Target, the general stress protein CsbD from Bdellovibrionota (possibly a single domain of it): MTKKFENLTAWKPKKLRILRNNLNNRMSSFASKGSDAKDLQKSNMLFGLSEEQCAELLAEVKAILKSQVVRSVSE

Starting binder, a nanobody (VHH): QLQLVESGGGLVQAGGSLRLSCTASGSTIISGWFRQGPGKEREFVALINRDGSKTYYADSVKGRFTISRDNAKNTLYLQMNSLKSEDTAVYYCAAWRWTRGKYQDVWGKGTRVTVSS

Predicted structure:
């Protein structure tokens, strides 16, 4: 897992939802083409991640989004 | 069908310790603990990834609670130290798995922890 996703609990909900959406799209690509899914550009946030790494990251993002129902630290 | 069973809850005095266990009927990707206190909404406690290399904690429990897992036993643990009355809650085990293009989130029935002053 790359260092850019090490502290997802610090991400704002909107940023997490964008990551989730990108991962959903990527997982759909893997499902339709397997390991032949379209190559990503180096600027893409998911560049360099394998199918397994994307699946783990998606599960992680979904779990964190679930946890944010009561995420306010100032309240 | 993934099933989660919590155990280890009980009555404990403030300052004490308790260890919760959650046994899964199969492998999981991300697992974690949530809790619901009296009259409150369910809140996040801790998460751990598949190999245990990443852990996440709510600020209210950092330094006091430790999440761990034993994948050979499909078991998730929550070690709770320095317990406070505010930790009184039903603690739920939760897990996420990937199966053929679908993610499933599954929850246990919960185990009650009561921290007395």

The site is helical. It takes in target residues near Phe5 and Thr9, a patch from Met27 to Ala31, and a stretch from Glu51 to Val70, where the small Ala55, Ala59 and Ala63 lie among glutamates and lysines. Residues are numbered sequentially along each chain, without an antibody numbering scheme.

All structures, and all verdicts on stronger, weaker or unchanged binding, are computed rather than measured. Each variant mutates the baseline, meaning the best binder so far, and is compared with it.

What does Ile30Ser + Leu47Tyr do to the starting design?

Result: Predicted binding is about unchanged, and the baseline stays. Ile30 rests on target Ala59 and Glu60, whereas serine only grazes Glu56 and Ala59. Tyr47 keeps leucine's contact with target Ala63 but trades Ile64 for Glu60. Changes elsewhere, including a new hydrogen bond from binder Trp98 to target Glu51, may offset the losses.

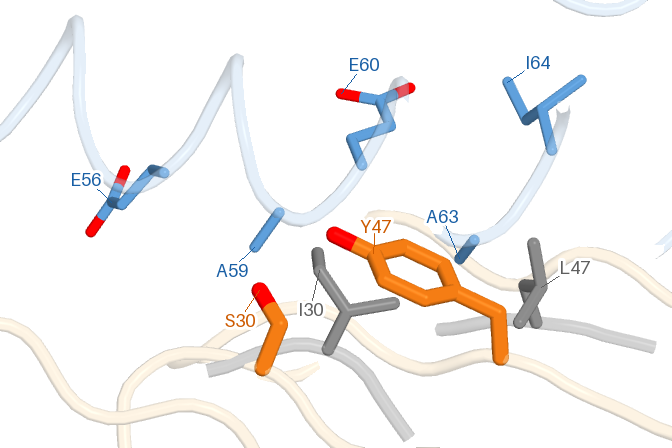
Ile30Ser + Leu47Tyr, with old side chains gray, new ones orange, and target Glu56, Ala59, Glu60, Ala63 and Ile64 blue. In every panel, a dashed line is a polar contact in that particular model; the text counts only contacts that most of the models share.

How does Ile29Leu fare?

Result: Predicted affinity increases, and Leu29 enters the baseline. Both side chains lie against target Glu56 and Ala59, and binder Tyr56 stops packing against target Glu60, so the contacts do not explain the gain. Leucine branches farther from the backbone and may fit this surface more comfortably.

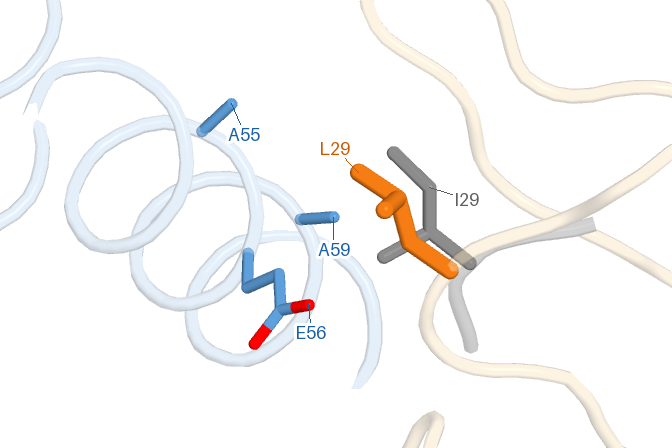
Ile29Leu beside target Ala55, Glu56 and Ala59.

What follows from Trp96Phe?

Result: The mutation is expected to hurt and is dropped. Trp96 covers target Ala63, but with phenylalanine the binder cannot be placed reliably. An aromatic ring alone seems insufficient here, perhaps because the larger indole is needed to cover the helix.

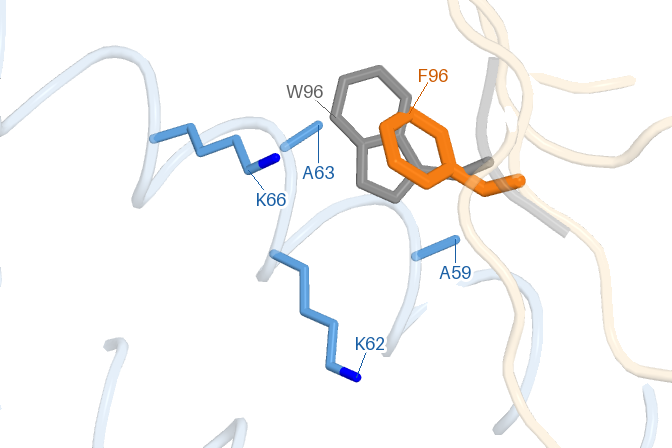
Trp96Phe with target Ala59, Lys62, Ala63 and Lys66.

How does Ile30Met + Lys102Tyr compare with the baseline?

Result: It comes out ahead in the prediction, and both mutations are carried forward. Met30 touches target Ala59, Glu60 and Ala63, as isoleucine does, while neither residue at binder position 102 makes a lasting target contact. Flexible methionine may settle better over the alanines, but the contacts show no cause, and neither mutation is tested alone.

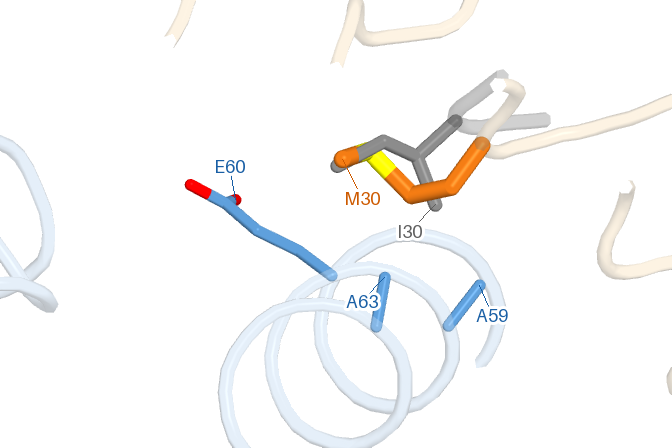
Ile30Met next to target Ala59, Glu60 and Ala63.

What is the effect of Leu29Tyr + Leu47Val?

Result: Predicted binding is greatly reduced, so both leucines stay. Leu29 sits on target Ala55, Glu56 and Ala59, and Leu47 on Ala63 and Ile64. The variant yields no trustworthy complex. Tyrosine could crowd the first patch, or valine could fall short of the second.

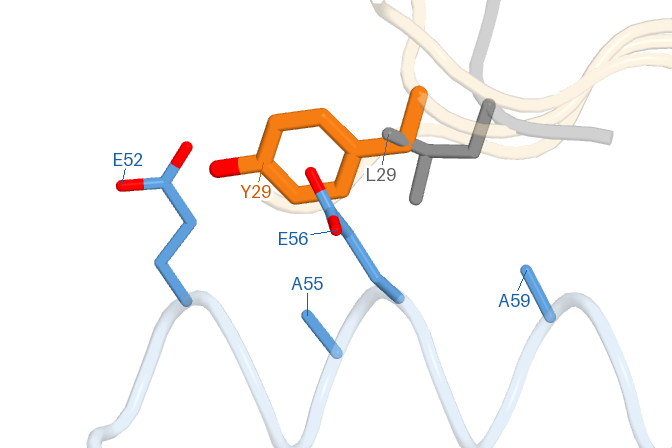
Leu29Tyr near target Glu52, Ala55, Glu56 and Ala59.

Where does Met30Ser + Arg50Lys stand?

Result: This pair is computed to be unfavorable and is set aside. Ser30 hydrogen-bonds to target Glu56 and still touches Ala59, but lacks methionine's packing against Glu60 and Ala63. Arg50 forms salt bridges with target Glu52 and Glu56, whereas lysine bridges only to Glu52, with a backbone hydrogen bond to Glu56. The new polar contacts apparently do not repay what is lost.

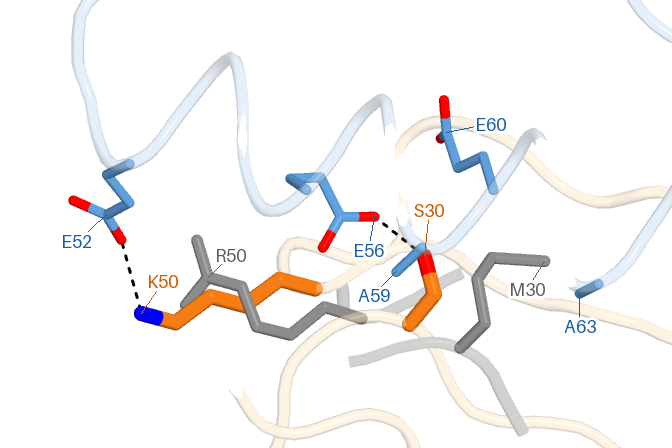
Met30Ser + Arg50Lys with target Glu52, Glu56, Ala59, Glu60 and Ala63.

What happens with Leu29Arg + Arg50Lys?

Result: Predicted affinity decreases, and the baseline holds. Arg29 gains salt bridges to target Glu52 and Glu56 and keeps Ala55, but gives up leucine's packing against Glu56 and Ala59. Lys50 again lacks the bridge to Glu56. Extra charge pairing at position 29 seems a poor substitute for the combination of leucine's nonpolar surface and Arg50's broad guanidinium group.

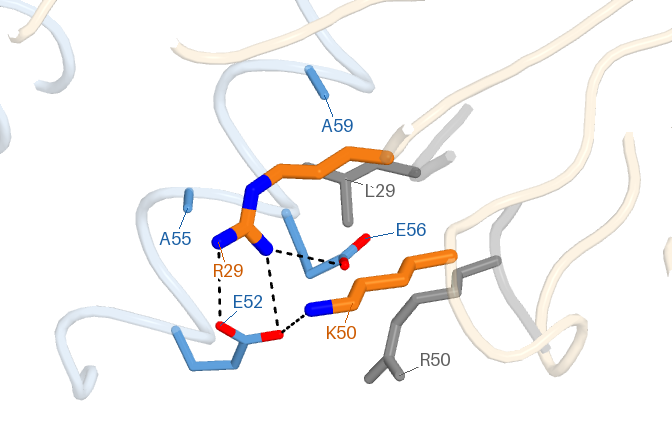
Leu29Arg + Arg50Lys beside target Glu52, Ala55, Glu56 and Ala59.

How does the binder respond to Leu47Ile + Trp98Ile?

Result: The variant falls far behind in the prediction and is discarded. In the baseline, Leu47 meets target Ala63 and Ile64, and Trp98 spans Met27 and Ala55. No dependable binding arrangement emerges for the variant. Isoleucine may be too short to replace tryptophan, though altered branching at position 47 could also contribute.

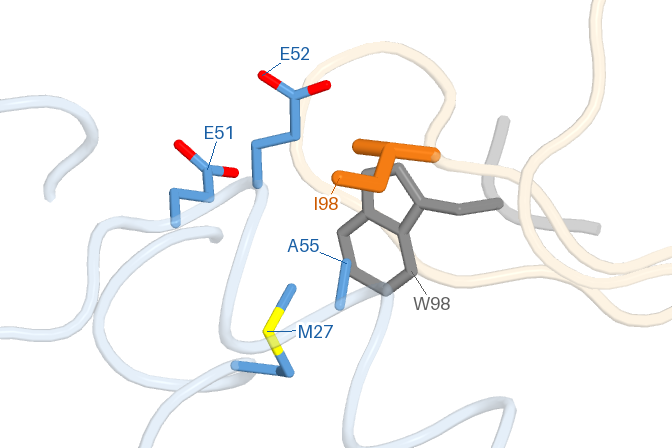
Trp98Ile among target Met27, Glu51, Glu52 and Ala55.

What about Leu47Ile + Tyr103Gly?

Result: These mutations are expected to hurt badly, and neither is kept. Tyr103 lies over target Ala55, Leu58 and Ala59 and hydrogen-bonds to the Ala55 backbone. The variant's placement is too uncertain to assign contacts. Glycine removes the side chain and may loosen the loop, but Leu47Ile, shared with the previous variant, is also a suspect.

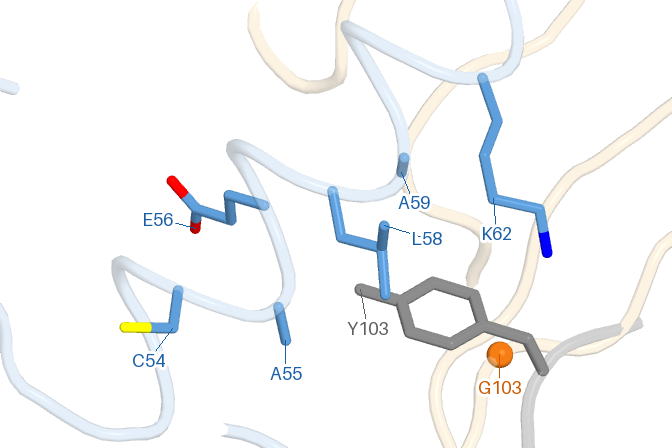
Tyr103Gly with target residues including Ala55, Leu58, Ala59 and Lys62.

Does Met30Ala + Lys54Arg change predicted binding?

Result: Predicted binding is reduced, leaving the baseline in place. Ala30 retains target Ala59 and Glu60 but does not reach Ala63. Arg54 preserves lysine's salt bridge with target Glu60 while losing its hydrogen bond to the Phe5 backbone. The binder also shifts, taking its Trp96 off target Lys66 and bringing its Tyr56 against target Asn7, so the cost may be spread across the interface.

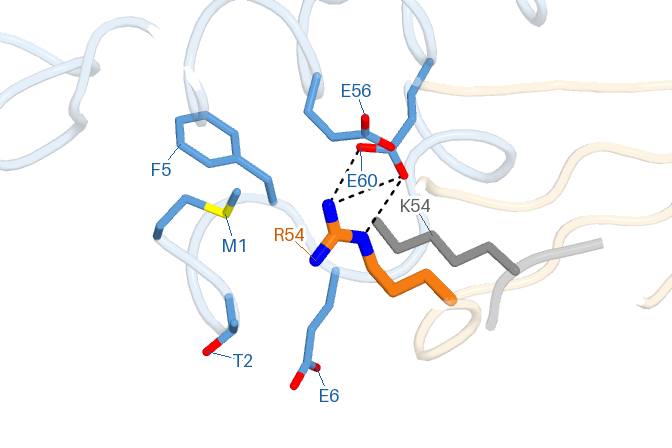
Lys54Arg near target residues including Phe5, Glu6, Glu56 and Glu60.

How does Tyr56Leu + Trp98Pro perform?

Result: It is computed to be strongly unfavorable and is not adopted. Binder Tyr56 touches target Thr9 and Ile64 and hydrogen-bonds to Glu60, while Trp98 contacts target Met27 and Ala55. With both rings gone, no reliable complex is found. Lost surface is a plausible cause, and proline may also distort its loop.

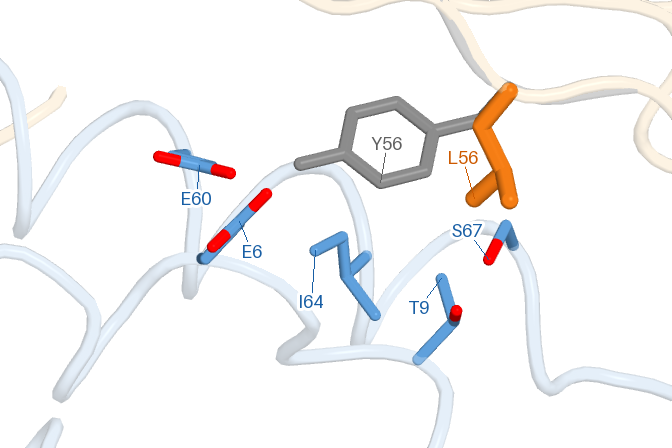
Tyr56Leu overlaid on the baseline's pose, with target Glu6, Thr9, Glu60, Ile64 and Ser67.

What does Tyr56Asn + Trp96Leu do?

Result: Predicted affinity decreases sharply, and the variant is dropped. It replaces the tyrosine facing target Thr9, Glu60 and Ile64, and the tryptophan lying on Ala63 and Lys66. The new contacts cannot be read with confidence. The outcome agrees with Trp96Phe in suggesting a need for a large ring at position 96, although Asn56 may share the blame.

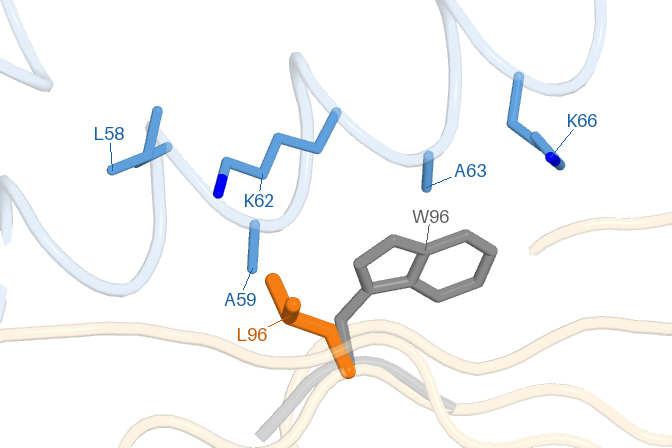
Trp96Leu superimposed on the baseline's pose, with target Leu58, Ala59, Lys62, Ala63 and Lys66.

How does Leu29Glu + Arg50Asn compare?

Result: It comes out behind in the prediction, so Leu29 and Arg50 remain. Glu29 touches target Glu56 and Ala59 but loses Ala55. Asn50 hydrogen-bonds to target Glu56, in place of arginine's salt bridges to Glu52 and Glu56. Adding a negative charge while removing a positive one probably suits this acidic patch poorly.

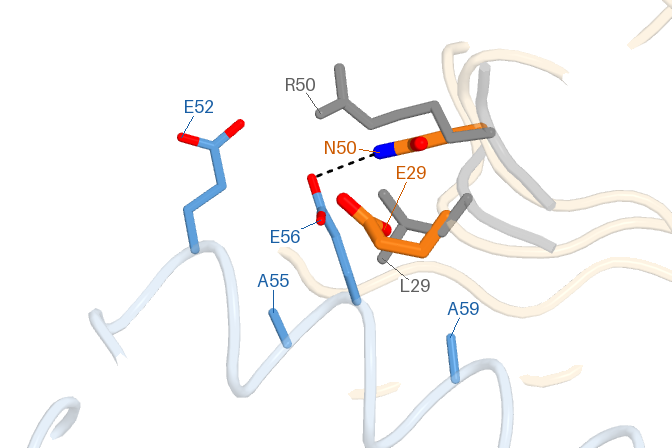
Leu29Glu + Arg50Asn next to target Glu52, Ala55, Glu56 and Ala59.

What is the effect of Tyr56Phe + Tyr103Val?

Result: Predicted binding is greatly improved, and both mutations join the baseline. Phe56 keeps target Thr9 but loses Ile64 and the hydrogen bond to Glu60. Val103 preserves the packing against target Ala55, Leu58 and Ala59, and a backbone hydrogen bond to Lys62 replaces tyrosine's bond to Ala55. Binder Trp96 now also reaches target Ala59, and Trp98 reaches Glu51 and Glu52. Compact valine may let this loop sit closer, but the gain belongs to the pair.

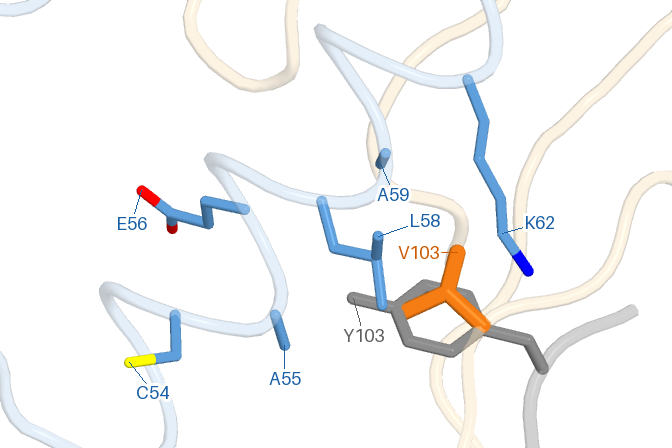
Tyr103Val with target residues including Ala55, Leu58, Ala59 and Lys62.

What happens with Leu47Tyr + Gly101Lys?

Result: The pair is expected to hurt greatly and is not retained. Tyr47 adds target Glu60 to leucine's contact with Ala63. Gly101 brushes target Met27, Ser28 and Ala31, and lysine brushes only Ala31. Binder Arg100 loses its packing and hydrogen bond at target Ala31, and binder Phe34 leaves target Ser67. Lysine may disturb the loop, since Tyr47 appears earlier in a neutral variant, but that variant has a different partner mutation and baseline.

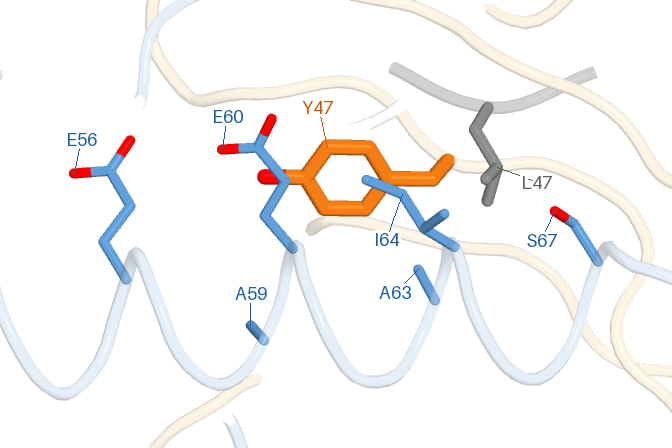
Leu47Tyr beside target residues including Glu60, Ala63, Ile64 and Ser67.

How does Trp96Tyr + Trp98Phe fare?

Result: Predicted affinity decreases, and both tryptophans stay. Tyr96 holds target Ala59, Lys62 and Ala63 but loses Lys66. Phe98 holds target Met27, Glu51 and Ala55 but loses Glu52. The smaller rings cover less of the site, which probably accounts for the decline.

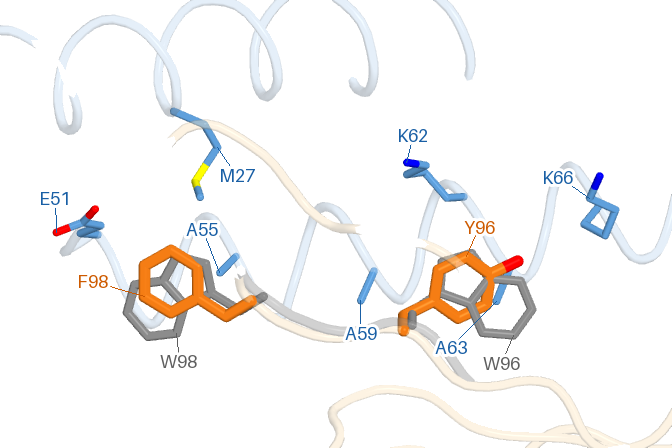
Trp96Tyr + Trp98Phe with target Met27, Glu51, Ala55, Ala59, Lys62, Ala63 and Lys66.

What follows from Met30Pro + Trp96Phe?

Result: The variant is computed to be highly unfavorable, and the baseline stands. Met30 and Trp96 both lie on target Ala59 and Ala63, with methionine extending to Glu60 and tryptophan to Lys62 and Lys66. The variant has no well-defined position on the target. Trp96Phe alone is already predicted to hurt on an earlier baseline, and proline may add backbone strain.

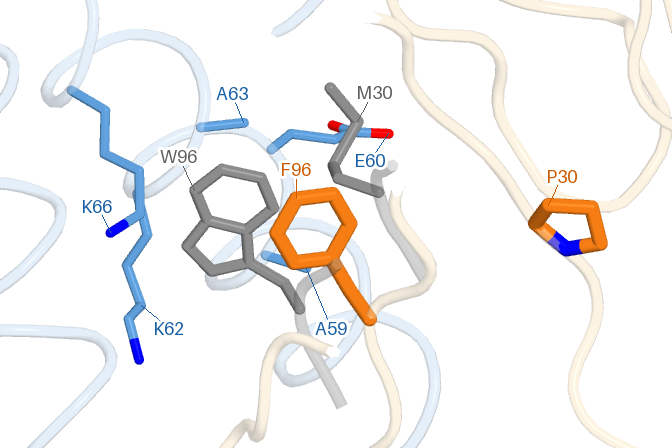
Met30Pro + Trp96Phe near target Ala59, Glu60, Lys62, Ala63 and Lys66.

The best design overall carries Ile29Leu + Ile30Met + Tyr56Phe + Lys102Tyr + Tyr103Val. It comes out far ahead of the start in the prediction, and its interface is modelled with confidence.

Its sequence: QLQLVESGGGLVQAGGSLRLSCTASGSTLMSGWFRQGPGKEREFVALINRDGSKTFYADSVKGRFTISRDNAKNTLYLQMNSLKSEDTAVYYCAAWRWTRGYVQDVWGKGTRVTVSS

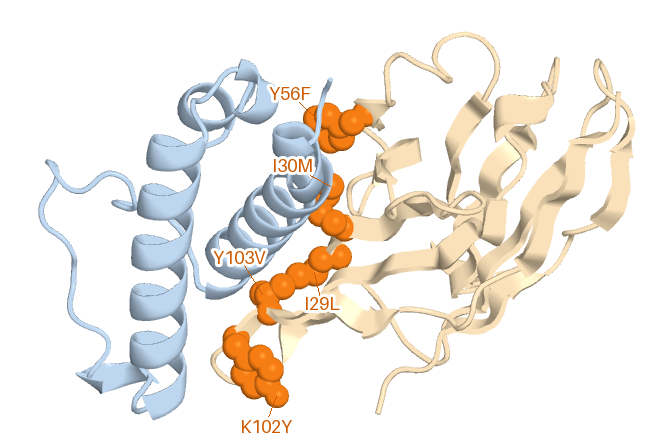
The whole final complex, with the target pale blue, the binder pale orange, and side chains that differ from the start as orange spheres.

The predictions favor a binder that covers target Ala55, Ala59 and Ala63 with nonpolar side chains: leucine at binder positions 29 and 47, methionine at 30, and tryptophan at 96 and 98. They also favor compact Val103, beside target Leu58, together with Phe56 on target Thr9. Only the preferences for Leu29 and Trp96 are supported by single mutations, and the rest are inferred from pairs.

Around this core, the favored design matches the target's charges. Binder Arg50 pairs with target Glu52 and Glu56, binder Lys54 with target Glu60, and binder Asp105 with target Lys66. Binder Phe34, Phe44 and Trp107 cover the region of target Lys66 and Ser67, and binder Arg100 holds target Ala31, although these residues, like Asp105, are never varied.

The predictions argue against smaller side chains at binder positions 96 and 98, replacing Arg50, putting a charge or a bulky ring at 29, and introducing proline at 30 or 98 or glycine at 103. Variants that replace Met30, Lys54 or Gly101, or put valine or isoleucine at 47, also trail, though each carries another mutation. Where a variant gives up nonpolar coverage of the central helix, new hydrogen bonds or salt bridges do not improve its predicted binding.